The starting design was an 87-residue, largely helical minibinder directed against a YEATS family protein from Tenacibaculum. It lay with its first and fourth helices across the target's strands, while its C-terminal tail reached among the adjoining loops.

Target sequence: MNSRVKTYDIKVRDSIFSPNKKGVNKELIAHYKKNTSRSSKTLYKVYLFIEGKDLPFIKKVKYTLHKTFRNPVKTIERKSDNTNCSLVIWTWGLFNIKVELEDINGEIIHMNHYLNYGSEVKTKGVNWISTT

Starting binder sequence: SKYKNLTDDEANEVMDILAAIQFNLDLIEKGILDEEAVKEIKEAARKYILPEEYEIAQSLSPKKALEYLLDVLDEIVDENADYHSPQ

A model of the two together, with the target as the first chain:
């Protein structure tokens, strides 16, 4: 792993549908209406993950979410039952996510991902989903 | 707090239960009652609520049980879950 270690084939993605669901064509979107004293927002279950040819070289991912999360720094180790470092978040809005990929040699790759609720994924009925 | 501290995975499970409750309350509003889903929701909630709250949910009609569990689990989320807070 020489010069290629610094230019990984890795993308950060997000979706309202699980990236690991197989053989099931579910159109249900997990969400619930959260009421507070000041507002009412629908929280959507969103999967945040990495993908690409160089996944095997990644040890863990640190996702830094919006400051309004109680614990915005999330570290996900790459494991056999989570090879794409998938993280579930519940959110009503759009924001930037700072991403730090740690490779198997301990080198850090910095990326940014703007949340899009899987706009690049073909889904039935997506046009009814608020992206506010 | 009278509820246990949750791991991130447990908090996600509680929020999944809340989503399932919301879905089934919407079905009931349309006149559709899935009694097996309500039973599964009660059993999934059992891990996170107090024994007396489980007994209350068991004593109520399906709709009222879901409404009751929604209130209880929402409180647990307020105390323990990490989600995108409204501003």
């Amino acid at each position: 792993m020489n010069s290629r270690v610094k230019t990984y084939d890795i993308k950060v993605r997000d979706s309202i549908f699980s990236p690991n669901k197989k053989g099931v064509n579910k159109e249900l979107i997990a969400h619930y209406k959260k009421n507070t004293s000041r507002s009412s927002k629908t929280l959507y279950k969103v999967y945040l993950f990495i993908e690409g040819k160089d996944l095997p070289f990644i040890k863990k991912v640190k996702y830094t979410l919006h400051k309004t999360f109680r614990n915005p720094v999330k570290t996900i180790e790459r494991k056999s039952d989570n090879t794409n470092c998938s993280l579930v978040i519940w959110t009503w809005g759009l924001f930037n996510i700072k991403v730090e990929l740690e490779d198997i040699n301990g080198e850090i790759i910095h990326m940014n991902h703007y949340l899009n609720y899987g706009s690049e994924v073909k889904t039935k009925g997506v046009n009814w989903i608020s992206t506010t | 707090s009278k509820y246990k501290n949750l791991t991130d995975d447990e908090a996600n499970e509680v929020m999944d239960i809340l989503a399932a409750i919301q879905f089934n309350l919407d079905l009931i509003e349309k006149g559709i009652l899935d009694e097996e889903a309500v039973k599964e929701i009660k059993e999934a909630a059992r891990k996170y609520i107090l024994p007396e709250e489980y007994e209350i949910a068991q004593s109520l009609s399906p709709k009222k049980a879901l409404e009751y569990l929604l209130d209880v689990l929402d409180e647990i989320v307020d105390e323990n879950a990490d989600y995108h807070s409204p501003q």

All structures were predicted, and every effect on binding was computed from them rather than measured.

On helix 1, binder Asn12, Met15 and Ala19 gathered around target Trp90, binder Leu18 rested on target Tyr32, and binder Asp16 paired with target Lys45. On helix 4, binder Asp74 and Asp78 formed salt bridges with target Lys34. In the tail, binder Asp82 engaged target Arg70, Asn71 and Lys74, and binder His84 lay between the target segments bearing Thr68 and Trp92. This design was the first reference, and each variant was made from, and compared with, the best design then available.

By the model's reckoning, the Leu70→Met variant was a stronger binder than the reference. Neither side chain made a steady target contact from this helix 4 position, so the contacts did not explain the gain. Met70 was carried forward.

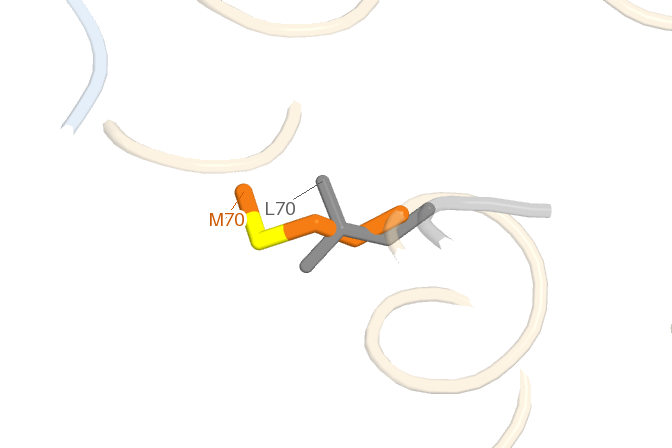
Close-up of Leu70→Met, with the old side chain gray and the new one orange; target residues, blue in close-ups, are here too distant to be drawn. Dashes in these pictures mark polar contacts in a single prediction; a bond that most other predictions lack is treated as absent in the text.

The predicted effect of Tyr83→Glu on binding was strongly detrimental. In the binder's tail, the tyrosine had lain against target Lys34, Leu43 and Trp90, whereas glutamate only grazed Lys34 and the target loop around Phe69. A carboxylate was probably a poor cover for this largely nonpolar patch, even with a lysine nearby.

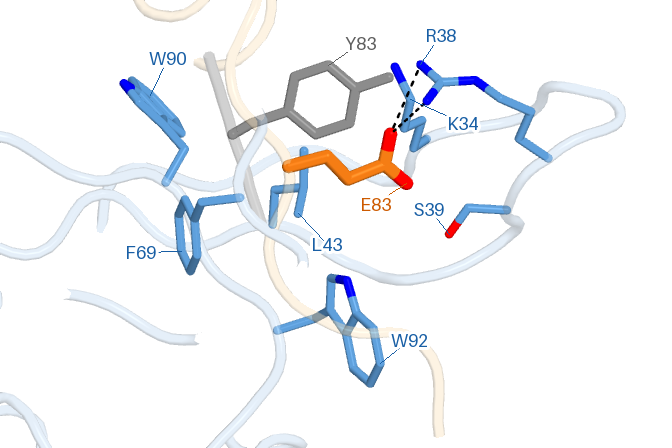
Tyr83→Glu, shown with target Lys34, Leu43, Phe69 and Trp90.

When His84→Gln was tried, modelled binding to the target rose. Glutamine preserved this tail residue's hydrogen bonds to target Thr68 and Thr91, its contact with target Phe69, Trp92 and Phe95, and its backbone pairing with target Trp90. It also added hydrogen bonds to the target backbone at Trp92 and Gly93, suggesting that the flexible amide reached partners that the ring could not. This variant became the reference.

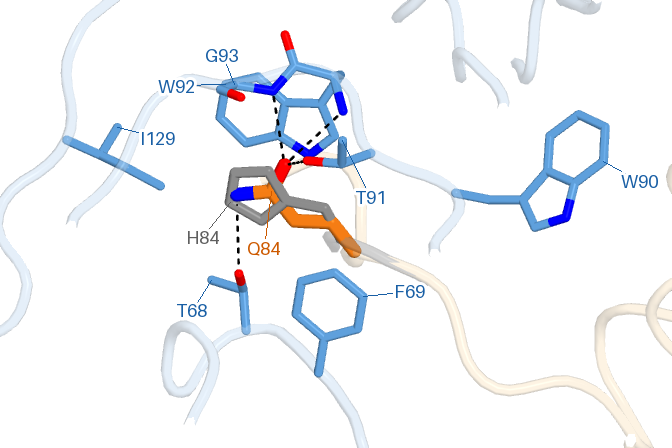
His84→Gln among target Thr68, Phe69, Thr91, Trp92 and Gly93.

With Asp26→Glu, Tyr83→Ile and Ser85→Asn introduced together, the binder was predicted to bind more readily. Binder Glu26, on helix 1, had no lasting target contact, like the aspartate before it. Binder Ile83 gave up target Leu43 but still offered a nonpolar surface to target Lys34 and Trp90, while binder Asn85 retained the serine's backbone hydrogen bonds and settled against target Thr68. Elsewhere, binder Asp8 gained a salt bridge with target Lys74 and binder Met70 met target Tyr32, although binder Asn12 lost its hydrogen bond to target Trp90. No mutation could be credited individually, and all three passed into the new reference.

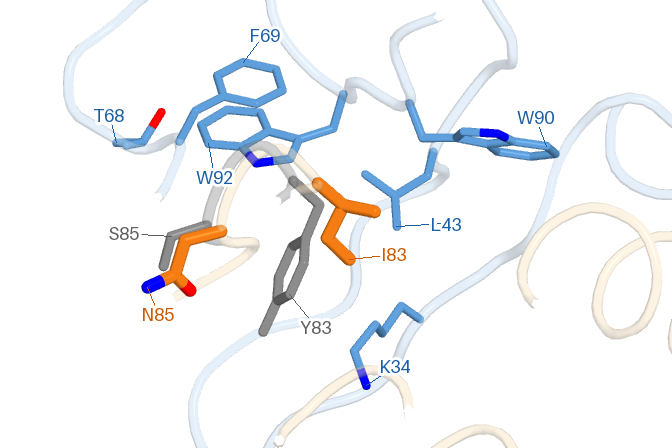
Tyr83→Ile and Ser85→Asn, shown with target Lys34, Leu43, Thr68, Trp90 and Trp92.

The Asp74→Glu variant was, by the model's estimate, a much weaker binder than the reference. This helix 4 residue kept its hydrogen bond to target Tyr32 and now leaned on that side chain, but lost its salt bridge with target Lys34. Since the charge was unchanged, the extra methylene probably left the carboxylate unable to serve both partners.

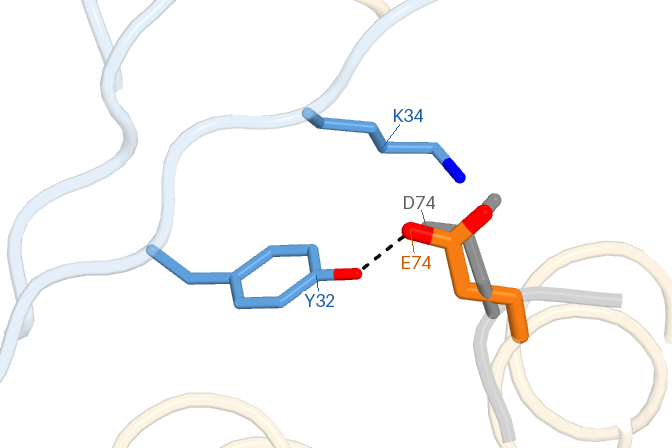
Asp74→Glu beside target Tyr32 and Lys34.

The computed effect of Leu18→Ile was also highly unfavorable. Both isomers rested on target Tyr32, but other contacts rearranged: alongside some gains, binder Gln22 lost a hydrogen bond to the backbone of target Lys33, and binder Asp8 parted from target Lys74. Isoleucine branches closer to the backbone, which may have altered the seating of helix 1.

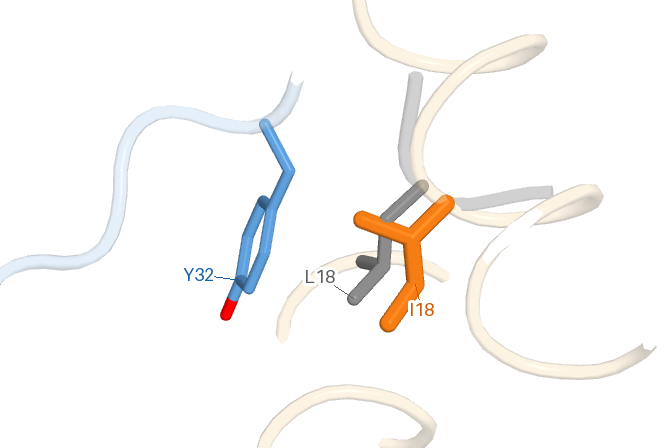
Leu18→Ile beside target Tyr32.

On testing Phe23→Ile, predicted binding dropped. Either side chain only brushed target Leu28 from helix 1, so the local contacts offered no clear cause. Farther away, the changes were mixed, with binder Ile83 reaching target Leu43 and binder Asn85 no longer resting on target Thr68.

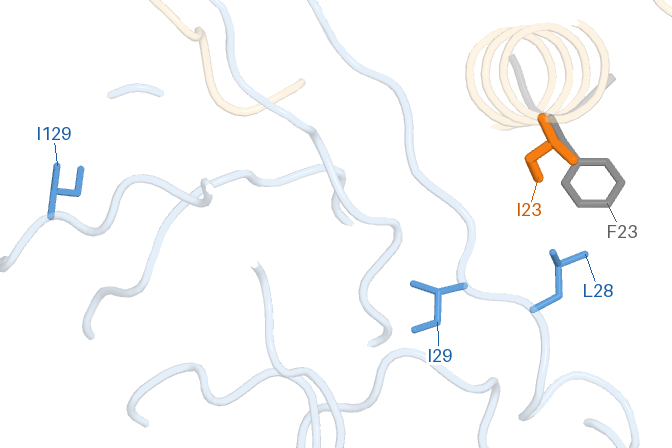
Phe23→Ile, shown with target Leu28, Ile29 and Ile129.

Carrying Gln22→Asp, the binder was expected to bind the target less readily. From helix 1, the glutamine had touched target Tyr32 and hydrogen-bonded to the target backbone on either side, at His31 and Lys33. Aspartate lost the bond to His31, plausibly because it is shorter and, unlike an amide, cannot donate a hydrogen bond when ionized.

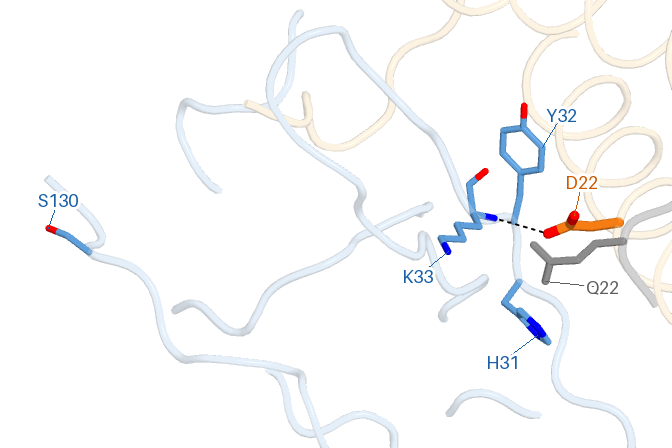
Gln22→Asp alongside target His31, Tyr32 and Lys33.

The model judged the Gln84→Glu variant a far weaker binder than the reference. Glutamate retained the hydrogen bonds to target Thr68, Thr91 and Gly93, but its side chain no longer bonded to the backbone of target Trp92, and neighboring binder Asn85 lost its backbone pairing with target Thr68. The two side chains are almost identical in shape, which pointed to the missing amide donor or the cost of placing a charge among aromatic residues.

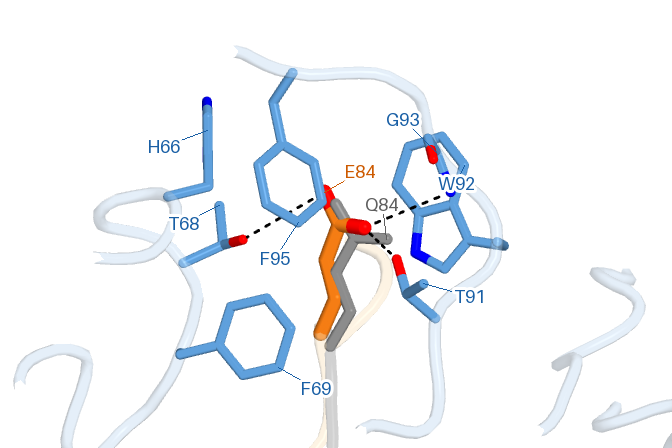
Gln84→Glu among target Thr68, Phe69, Thr91, Trp92, Gly93 and Phe95.

The effect of Ala19→Gly on predicted binding was essentially neutral. Alanine had touched target Trp90 from helix 1, whereas glycine merely skimmed target His31 and Tyr32. The methyl group apparently contributed little on balance, and the reference kept its alanine.

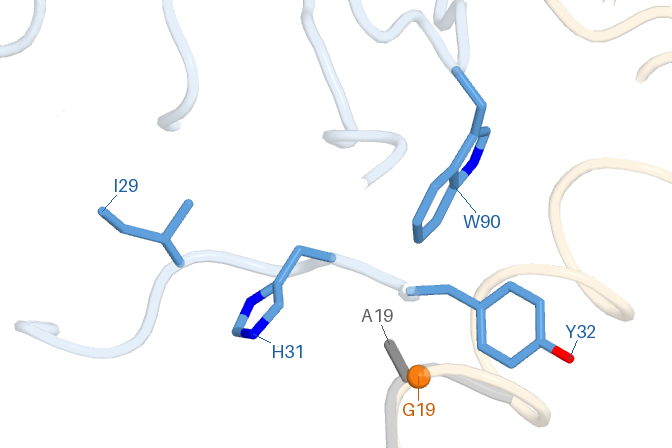
Ala19→Gly, shown with target His31, Tyr32 and Trp90.

When Glu26→Gln was tried, binding fell in the model. Neither form of this helix 1 residue held a persistent target contact, leaving the result without a direct explanation. Longer-range attraction between the acid and the lysine-rich target was one possibility.

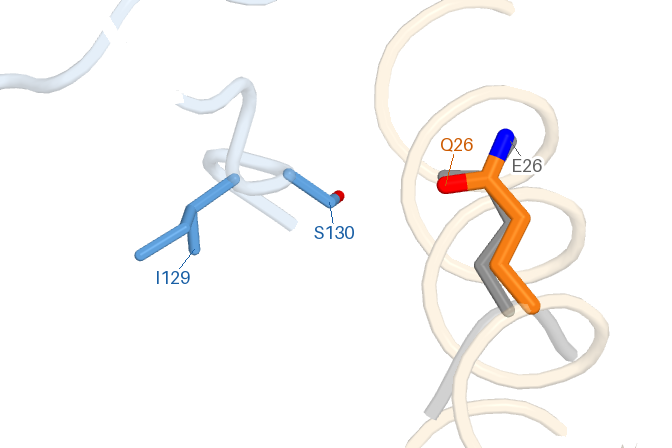
Glu26→Gln, shown with target Ile129 and Ser130.

With Asp74→Phe, the binder was predicted to bind far less readily. The model could not place this variant on the target reliably, so its contacts were unknown. A phenyl ring can reproduce neither the aspartate's hydrogen bond to target Tyr32 nor its salt bridge with target Lys34. Taken with the glutamate variant, this suggested that the position needed a side chain both short and acidic.

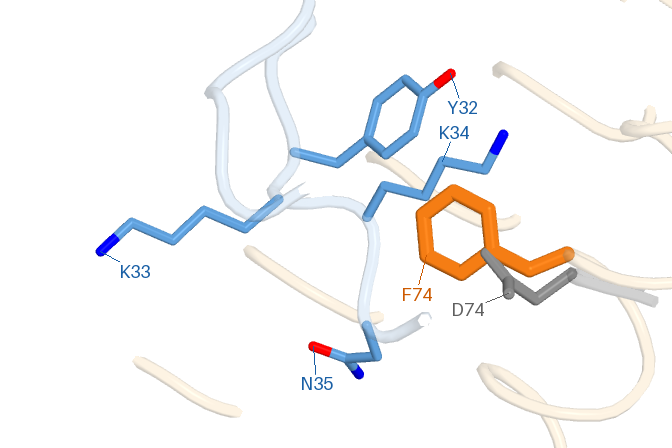
Asp74→Phe, shown with target Tyr32, Lys33, Lys34 and Asn35.

By the model's account, the Phe23→Tyr variant was about as good a binder as the reference. Tyrosine turned a glancing contact with target Leu28 into a firmer one, but that evidently brought little benefit, and the mutation was not adopted.

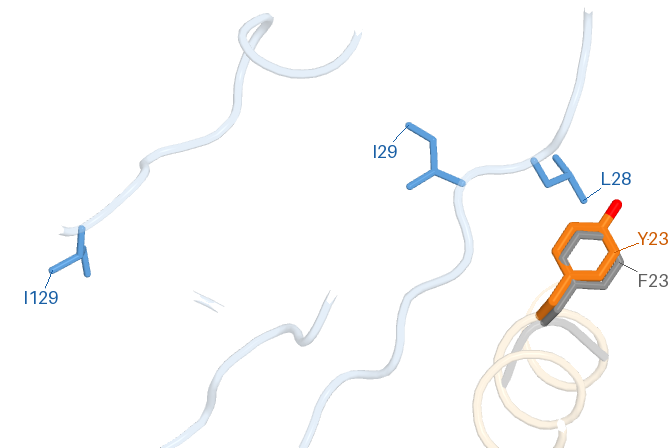
Phe23→Tyr, shown with target Leu28, Ile29 and Ile129.

The combined effect of Asp16→Arg, Leu18→Gly and Asp74→Trp on computed binding was severely detrimental. No trustworthy arrangement of the complex emerged. The mutations reversed the charge that had paired with target Lys45, removed a side chain that had covered target Tyr32, and put a bulky ring in place of the acid linking target Tyr32 and Lys34. Each could have done harm, but their shares could not be separated.

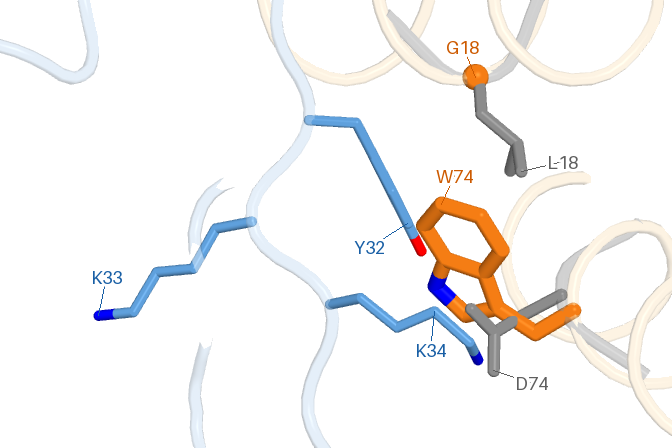
Asp74→Trp and Leu18→Gly, with the variant laid onto the reference pose, beside target Tyr32, Lys33 and Lys34.

Testing Asp8→Ser lowered predicted binding. The aspartate, early in helix 1, had formed a salt bridge with target Lys74, which the shorter, uncharged serine scarcely reached. Loss of that charge pair was the simplest interpretation, although the binder's tail also loosened its contact with target Arg70.

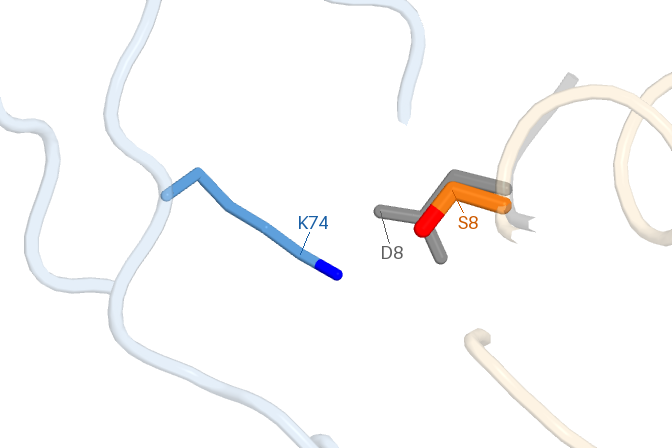
Asp8→Ser beside target Lys74.

Bearing Gln84→Asn, the binder was expected to engage the target less readily. Asparagine hydrogen-bonded to target Thr91 and Trp92, but lost the bonds to target Thr68 and Gly93 and the backbone pairing with target Trp90. An amide alone therefore seemed insufficient, and the length of glutamine was probably needed to span the site.

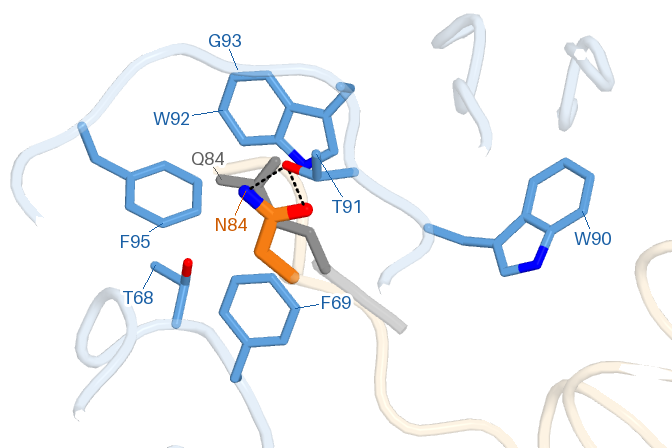
Gln84→Asn among target Thr68, Trp90, Thr91, Trp92 and Gly93.

The model rated the Gln22→Ala variant a weaker binder than the reference. Alanine gave up the hydrogen bonds to the target backbone at His31 and Lys33 and made only slight contact with target Tyr32. Like the aspartate variant, it supported the inference that a long polar side chain was useful along this strand.

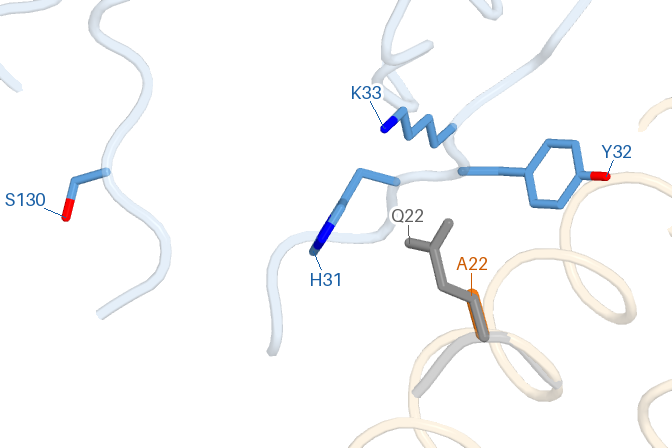
Gln22→Ala alongside target His31, Tyr32 and Lys33.

The predicted effect of Phe23→Met was close to neutral, and phenylalanine was retained. Methionine lost even the marginal contact with target Leu28, implying that neither this contact nor an aromatic ring was essential. Of the replacements tried here, only the β-branched isoleucine had been unfavorable, perhaps because it fitted this part of the helix less well.

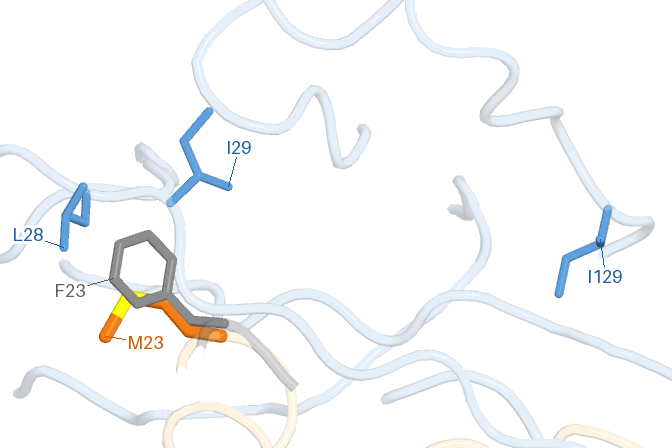
Phe23→Met, shown with target Leu28, Ile29 and Ile129.

When Gln22→Tyr, Asp78→Gly and Glu79→Lys were tried together, modelled binding dropped sharply. The binder shifted on the target, and its Tyr22 lay against target His31 and Lys33 without the former hydrogen bonds. On helix 4, binder Gly78 lost the salt bridge with target Lys34, and both it and binder Lys79 lost their backbone hydrogen bonds to target Arg70. The decline could not be assigned to any one mutation.

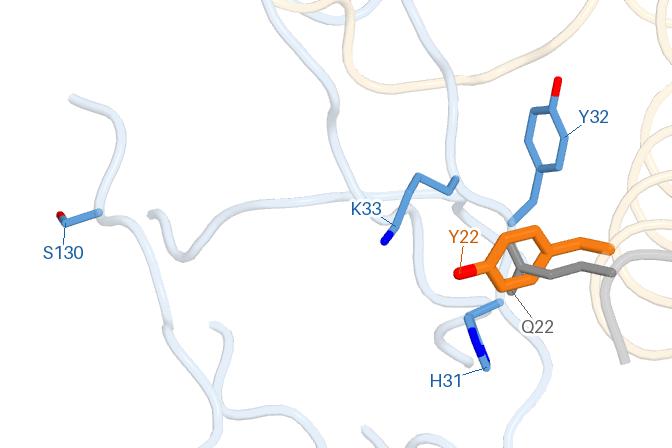
Gln22→Tyr alongside target His31, Tyr32 and Lys33.

The best design overall therefore carried Asp26→Glu, Leu70→Met, Tyr83→Ile, His84→Gln and Ser85→Asn. It was predicted to bind far better than the starting design, and its interface was modelled with confidence.

Final binder sequence: SKYKNLTDDEANEVMDILAAIQFNLELIEKGILDEEAVKEIKEAARKYILPEEYEIAQSLSPKKALEYLMDVLDEIVDENADIQNPQ

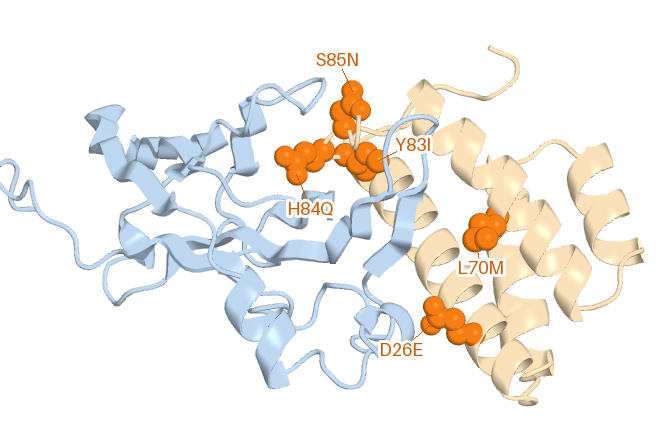
The whole final complex, with the target pale blue, the binder pale orange and the side chains that differ from the start as orange spheres.

Taken together, the predictions favored a binder that held the target's Tyr32, Lys34 and Trp90 surface while anchoring its tail between target Thr68 and Trp92. In the binder's tail, they preferred glutamine at position 84, a neutral amide long enough to bond across the site, and a side chain with substantial nonpolar surface at 83. On the binder's helices, they favored aspartate at 74 to link target Tyr32 and Lys34, leucine at 18 against target Tyr32, glutamine at 22 for the target backbone, and an acid at 8 for target Lys74. Binder Met70 and Glu26 were preferred to leucine and glutamine, respectively, for less evident reasons, while binder Asp16, Asp78, Glu79 and Asn85 made contacts whose value was never isolated.

Binder position 19 tolerated glycine, and position 23 tolerated tyrosine or methionine. The predictions disfavored a negative charge at binder position 22, 83 or 84, isoleucine at 18 or 23, a shorter side chain at 22 or 84, and a longer or bulkier one at 74. At positions 18, 74 and 84, even a chemically conservative mutation could carry a large predicted cost.